Side-chain swaps in a minibinder against ribonuclease M5

The starting design is a 94-residue helical minibinder that lays its second and third helices against ribonuclease M5 from Acholeplasmataceae, at a site made of both helices and loops. All structures and binding changes described here are computed, not measured.

Target sequence: MKQKIYVVEGTHDETLLKQIDPNIRTVSVGGSQIKEDVIQFLKTYEDKFQIILLLDPDYTGEQIRKRIAKHLTNPTHIFVQKHKAISKNKKKIGVEHLSLEDLKTMLLHEVQELPKVESITLDSLYKLGLSGQTDSKAKRDYLTSKLNLTYSNSKTLIQRLNWLGLSYKDLEDILYASS

Starting binder sequence: GDAELAAAYRKKYKKIAKGHKKLGKKLQKKAKKLAKKGSPRGKKMLNYSNAMLAVTKEFQDNVADPNLNSAQLLDRHNDFMLDFNFFLKMYKAQ

Predicted structure:
């Protein structure tokens, strides 16, 4: 079992993680501009450590995740629910606003990037009603909430669904399997 | 700055959305005529033109959302074009 390194956006995120485990290994990216030495370090040590991407559930966090993930072969993803990462005054979103209990729970739901199999396509989204219907946005919002995803545009949604290794049938069951 | 760029994008994207709505309605009218005769091809064409109109409406809602910055507006535009062109291709393939 590889030792874990958590990639987070800032030092407050690192502090929160260390409250759960004082020996936790973290690297902060320092904002939307990712330092080249951080990327090179992660690339160099991916064979020795499990690289875990724990980033803010917003547009900037997802862009950082995409930029880092393209340099790695097999990163592990933790996707934070937006409603749990909102500050008390509701003006800020970030991992730093999570309760320790919520963070512990999310660390248990690690998502490892699977081999690139593109089973989900634009046609898949249309056939499932996730695109091209008047209620498609509501269905996408429901699906992303159930899967702890942060994006709802088609290209990003397809990428995330394929990262999770979900089939058409899996999505159909989430959306339409009644009791 | 960003506010000026976002305003420029909204102006441009309103025109793009209006043009695509007009095209989608034209294709819908053509598809309705064929579907009225019970043509399975016409019914599929109608479904795809309805999809074109649905994604155009969603894009119009995004363009009208004052909370989107210029980068988000561009992303929504590119996503809209991808979806619309997919449905247009499927419509034409019938």
């Amino acid at each position: 079992m590889k030792q874990k390194i958590y990639v987070v956006e800032g030092t407050h995120d690192e502090t929160l993680l260390k409250q759960i485990d004082p020996n936790i290994r973290t690297v902060s990216v320092g904002g939307s501009q990712i330092k080249e030495d951080v990327i090179q370090f992660l690339k160099t040590y991916e064979d020795k450590f499990q690289i875990i991407l724990l980033l803010d559930p917003d547009y900037t966090g997802e862009q950082i995740r995409k930029r880092i993930a393209k340099h790695l072969t097999n990163p592990t993803h933790i996707f934070v629910q937006k409603h749990k990462a909102i500050s008390k005054n509701k003006k800020k979103i970030g991992v730093e606003h999570l309760s320790l209990e919520d963070l512990k729970t999310m660390l248990l739901h690690e998502v490892q990037e699977l081999p690139k199999v593109e089973s989900i396509t634009l046609d898949s989204l249309y056939k499932l009603g996730l695109s091209g219907q008047t209620d498609s946005k509501a269905k996408r919002d429901y699906l992303t909430s159930k899967l702890n995803l942060t994006y709802s545009n088609s290209k990003t949604l397809i990428q995330r669904l394929n990262w999770l290794g979900l089939s058409y049938k899996d999505l159909e069951d989430i959306l339409y399997a009644s009791s | 700055g960003d506010a000026e760029l976002a305003a420029a994008y909204r102006k441009k994207y309103k025109k793009i959305a209006k043009g695509h709505k007009k095209l989608g309605k034209k294709l819908q009218k053509k598809a309705k005529k064929l579907a009225k005769k019970g043509s399975p091809r016409g019914k599929k064409m109608l479904n795809y033109s309805n999809a074109m109109l649905a994604v155009t409406k969603e894009f119009q809602d995004n363009v009208a959302d004052p909370n989107l910055n210029s980068a988000q507006l561009l992303d929504r535009h590119n996503d809209f074009m991808l979806d619309f062109n997919f449905f247009l291709k499927m419509y034409k393939a019938q």

On binder helix 2, Y48 rests against target Y126, A51 and A54 lie against the target loop at G132 and Q133, and E58 forms a salt bridge with target R140. On helix 3, D75, D79 and D83 make hydrogen bonds to target N153 or S154. L82 and F86 meet target L122, with F86 also reaching target D123, and F87 covers target Y126, S131 and G132. Each trial makes one or more swaps in the parent, the best binder up to that point, and is compared with it.

Trial 1. Once N50→E/A54→R/D75→L is in the sequence, predicted affinity is far lower. The variant cannot be placed reliably on the target, so only the old contacts offer clues. N50 only grazes target G132, but A54 sits against the target loop, where a long arginine may not fit, and leucine cannot make the hydrogen bond from D75 to target N153. No single swap can be blamed, and the starting design remains the parent.

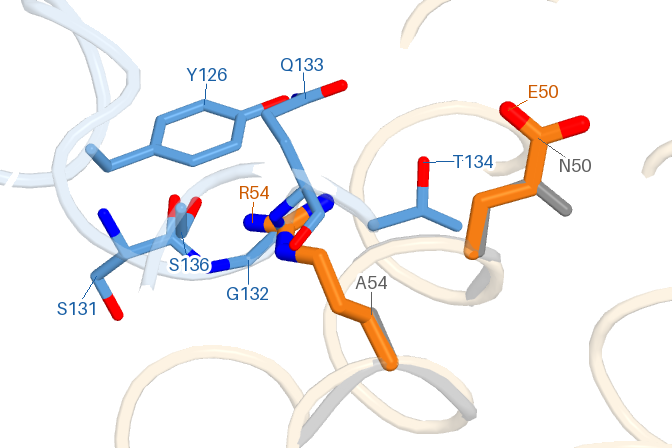
A54→R and N50→E, laid onto the parent's pose near target Y126, G132 and Q133, with old side chains in gray, new ones in orange and target residues in blue. Each close-up shows one of several predicted models, with close polar atoms joined by dashes; the description keeps to bonds found in a majority of the models.

Trial 2. Engineered into the parent, A51→L/A54→E/D75→P greatly loosens predicted binding. Again no dependable pose emerges. Both alanines face target G132, and larger side chains plausibly hold helix 2 away from that loop. Proline removes the side chain that bonds to target N153 and may also distort helix 3. The swaps are dropped.

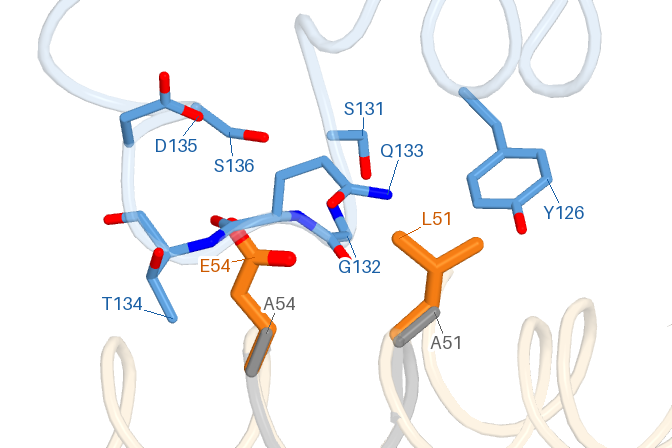
A54→E and A51→L, laid onto the parent's pose beside target Y126 and the stretch from S131 to S136.

Trial 3. Following F86→E, modelled binding is sharply reduced. In the parent, the ring lies on target L122 and D123, whereas the variant has no reliable bound arrangement. Glutamate would take away the hydrophobic cover of the leucine and put a negative charge beside the aspartate, and either effect could explain the loss. F86 stays.

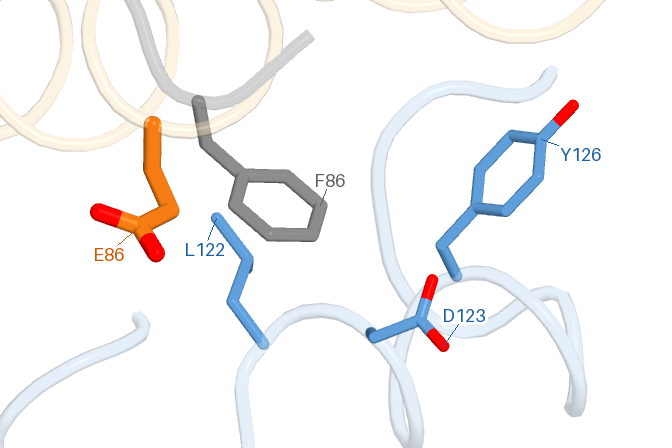
F86→E with target L122, D123 and Y126.

Trial 4. The L82→Y variant shows improved predicted binding. Leucine touches only target L122, while tyrosine keeps that contact and extends to target S154 and K155. Elsewhere, binder A51 now meets target Y126 and binder D83 gains a hydrogen bond to target S131, though binder D79 stops packing against S154. The longer aromatic side chain probably helps by spanning two target helices. This variant becomes the parent.

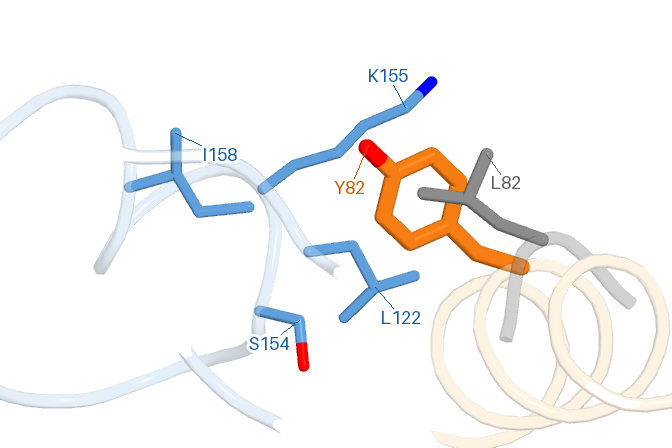
L82→Y with target L122, S154, K155 and I158.

Trial 5. For D83→W, the predicted result is stronger binding than the parent's. The aspartate touches target L122 and hydrogen-bonds to target S131 and S154. Tryptophan keeps a bond to S154 and lies against all three, as well as target L125. Binder A51, Y82 and F87 lose touch with target Y126, S154 and S131, respectively. The gain may come from the broader packing or from removing a charge beside a hydrophobic patch. W83 is carried forward.

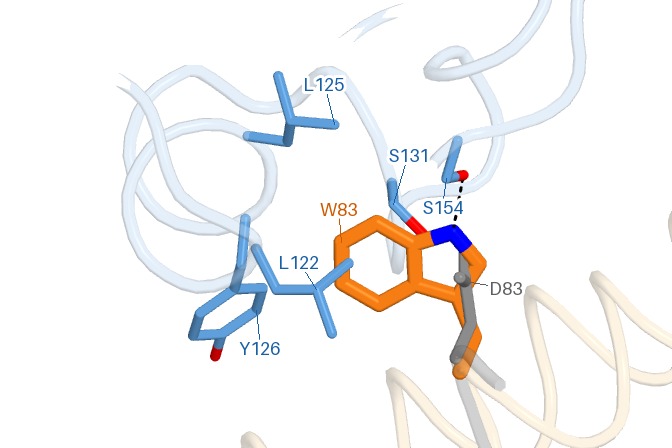
D83→W with target L122, L125, Y126, S131 and S154.

Trial 6. The A51→V variant is predicted to associate far less readily than the parent. Alanine sits directly against target G132, and with valine no convincing complex forms. Glycine has no side chain and lets a partner come very close to the backbone, so there is probably no room for two more methyl groups. A51 is kept.

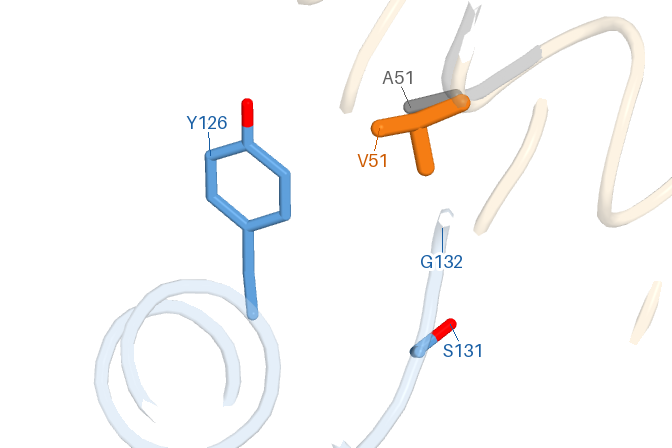
A51→V, laid onto the parent's pose beside target Y126, S131 and G132.

Trial 7. With N47→Q in the sequence, expected affinity is essentially unchanged. Both amides only brush target Y126, so the extra methylene appears to add nothing at this edge of the interface. The parent retains N47.

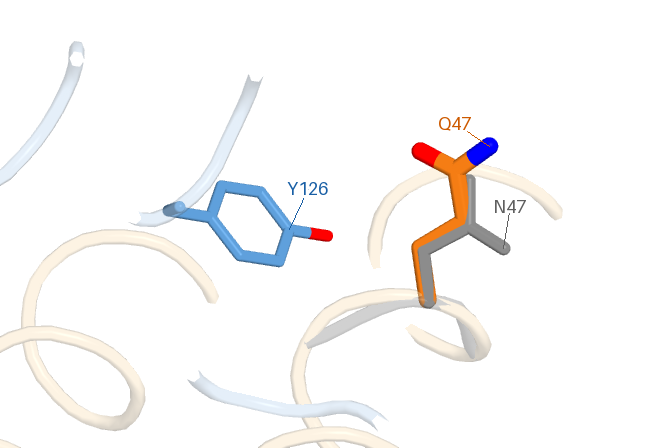
N47→Q beside target Y126, with the parent laid onto the variant's pose.

Trial 8. Built into the parent, N47→V/Y48→F/F87→T loosens predicted binding by a wide margin. Position 47 remains peripheral, but neither F48 nor T87 holds a steady contact, whereas Y48 and F87 both lie against target Y126, and F87 also against target G132. Binder F86 picks up a contact with Y126, evidently without compensating. Losing the two aromatic contacts is the likely cause, though their shares cannot be separated. None of the swaps is kept.

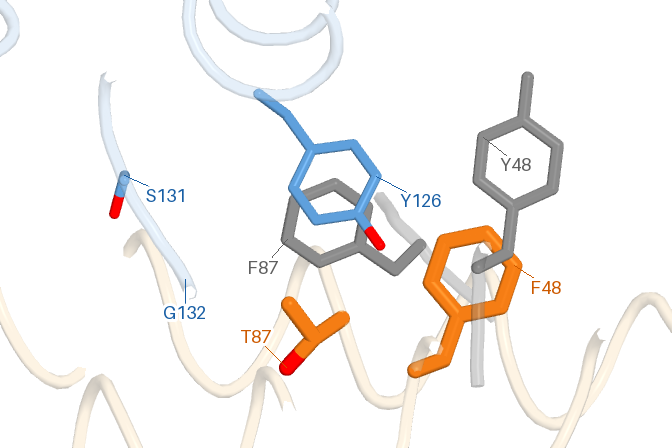
F87→T and Y48→F with target Y126, S131 and G132.

Trial 9. Following A54→T/R76→Y/F86→Y, computed binding is much reduced. T54 still meets target G132 and Q133. Y76 stays against target Y151 but lacks the arginine's hydrogen bond to it, while Y86 lies on target L122 and Y126 and bonds to target D123. These modest changes do not readily explain so large a drop, although the lost bond and a β-branched residue beside the loop are both candidates. The parent stands.

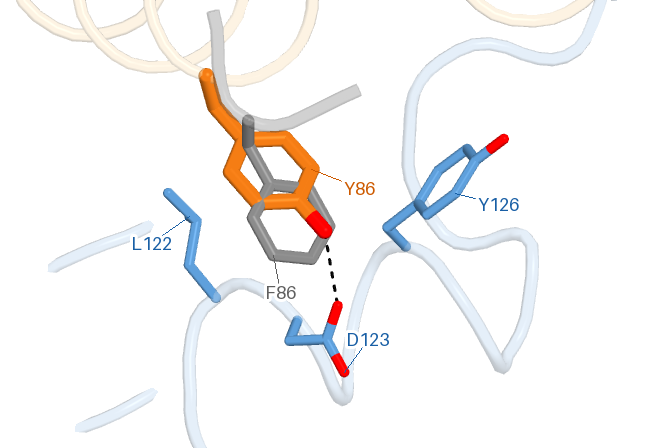
F86→Y, one of this trial's swaps, with target L122, D123 and Y126.

Trial 10. The R10→K/N78→K/W83→Q variant shows improved binding in the prediction. Binder positions 10 and 78 have no lasting target contact before or after. Glutamine gives up the broad packing of tryptophan and its bond to target S154, and bonds to target S131 instead. Binder Y82 regains S154 and binder F87 regains S131, which suggests that a slimmer neutral residue lets the neighbouring rings settle. The trial does not isolate that effect, and all three swaps pass into the new parent.

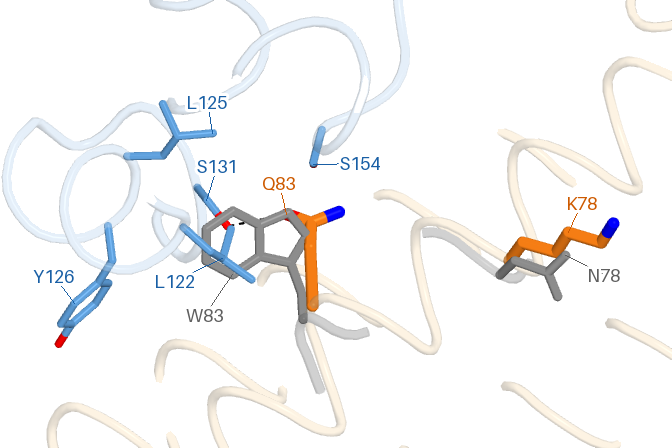
W83→Q and N78→K with target L122, L125, Y126, S131 and S154.

Trial 11. For F87→V, binding is predicted to weaken relative to the parent. Valine still touches target Y126 but no longer reaches target S131 or G132. Hydrophobicity alone seems insufficient here, since it takes a longer side chain to bridge from the target helix to the adjoining loop. F87 stays.

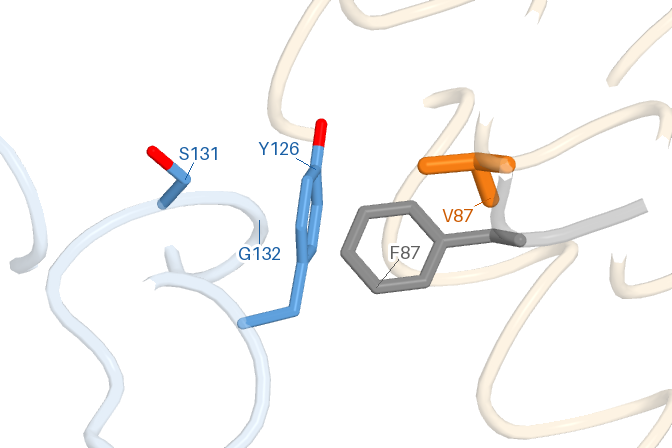
F87→V with target Y126, S131 and G132.

Trial 12. The F86→Y variant is expected to associate about as readily as the parent. The ring keeps its place on target L122 and D123, and the hydroxyl adds a hydrogen bond to D123 with no clear benefit, perhaps because it only replaces bonds to water. This points to A54→T or R76→Y as the source of the loss in trial 9, although the parent differs. F86 is retained.

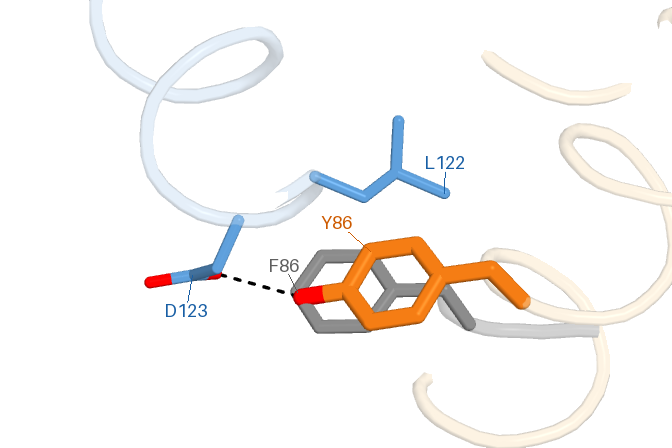
F86→Y with target L122 and D123.

Trial 13. Once K10→R restores the original residue, predicted affinity is about the same. This position lies on binder helix 1, and neither side chain engages the target steadily. The gain in trial 10 therefore probably comes from W83→Q or N78→K, of which only the former contacts the target. The parent keeps K10.

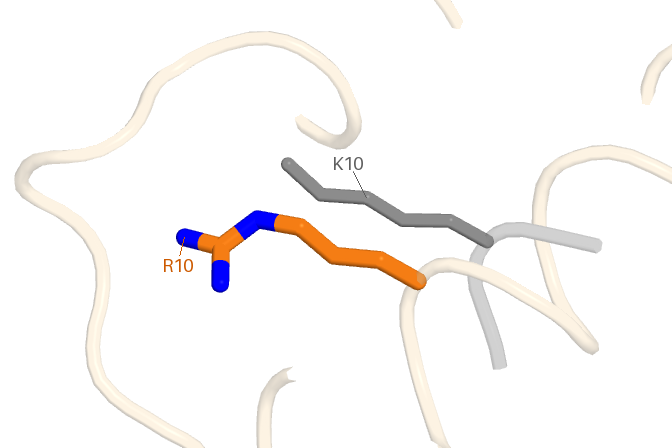
K10→R, with no target residue near enough to be drawn.

Trial 14. Introduced into the parent, D79→G severely loosens modelled binding. The aspartate sits against target N153 and S154 and hydrogen-bonds to both the backbone and the side chain of S154. Glycine scarcely reaches either residue. Binder D75 and R76 lose their original bonds to target N153 and Y151 and bond instead to target S152, with D75 also making a backbone bond to N153. D79 thus appears to anchor this polar network, and glycine may weaken the helix as well. The swap is discarded.

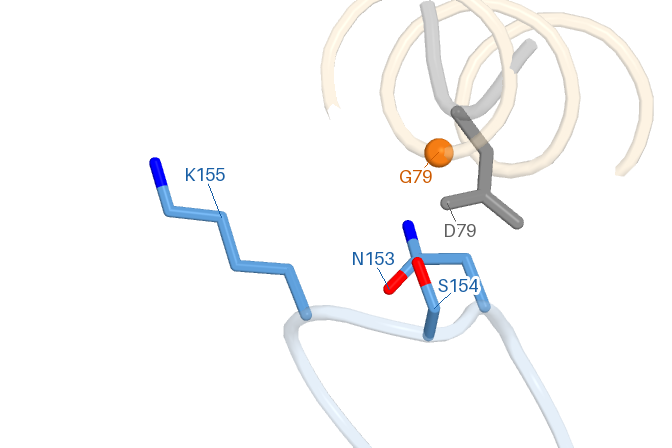
D79→G with target N153, S154 and K155.

Trial 15. Following Y82→Q/F86→V/F87→N, predicted binding falls steeply. Q82 touches target K155 and bonds to its backbone but leaves target L122 and S154. V86 meets target L122 and Y126, and N87 keeps only Y126. New contacts appear, including a salt bridge from binder K89 to target D123 and packing of binder M90 on Y126, while binder Y48 and R76 lose their partners. The interface seems to shift without its three rings, and the new contacts do not make up for them. The parent is unchanged.

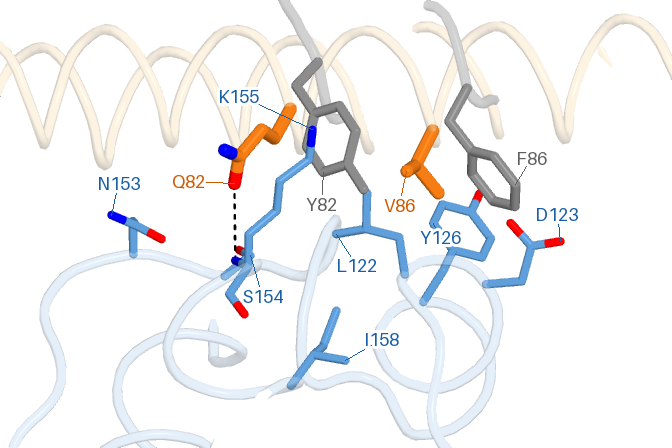
Y82→Q and F86→V with target residues including L122, D123, Y126, S154 and K155.

Trial 16. The D75→W variant shows greatly reduced predicted binding. Aspartate lies against target N153 and hydrogen-bonds to it, whereas tryptophan merely grazes target K35. Binder R76 also loses target Y151, and binder D79 no longer packs against target S154. A bulky ring here apparently both removes a bond and unsettles its neighbours. D75 stays.

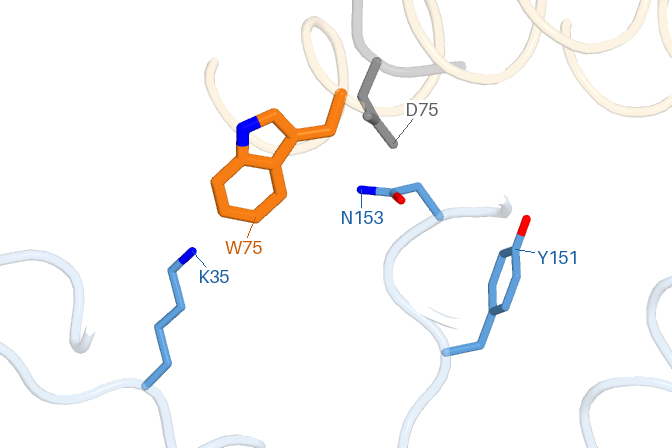
D75→W with target K35, Y151 and N153.

The best design overall is the one from trial 10. It differs from the start by R10→K/N78→K/L82→Y/D83→Q and is predicted to bind far better, with a confidently modelled interface.

Final binder sequence: GDAELAAAYKKKYKKIAKGHKKLGKKLQKKAKKLAKKGSPRGKKMLNYSNAMLAVTKEFQDNVADPNLNSAQLLDRHKDFMYQFNFFLKMYKAQ

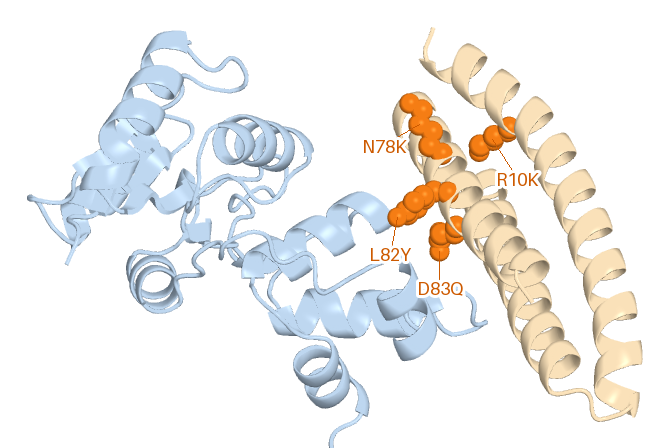
The whole final complex, with the target in pale blue, the binder in pale orange and the side chains that differ from the start as orange spheres.

Against this target, the predictions favor a cluster of aromatic side chains over target L122 and Y126. Tyrosine at binder position 82 links L122 to target S154 and K155, phenylalanine or tyrosine at 86 covers L122 and target D123, and phenylalanine at 87 reaches from Y126 to the target loop. Binder Y48 also rests on Y126, though it is never tested alone. At binder position 83, neutral residues that can hydrogen-bond appear preferable to aspartate: tryptophan helps by itself, and glutamine is part of the best combination.

Around this cluster, the predictions favor alanine at binder position 51, and probably at 54, facing target G132 and Q133. They also favor keeping binder D75 and D79 bonded to target N153 and S154. Binder R76 and E58 add polar links to target Y151 and R140, although their individual worth is untested. The changes to avoid are added bulk against the glycine loop, a negative charge at binder position 86, small or polar replacements for the rings at 82, 86 and 87, and swaps that strip the hydrogen bonds from 75 or 79.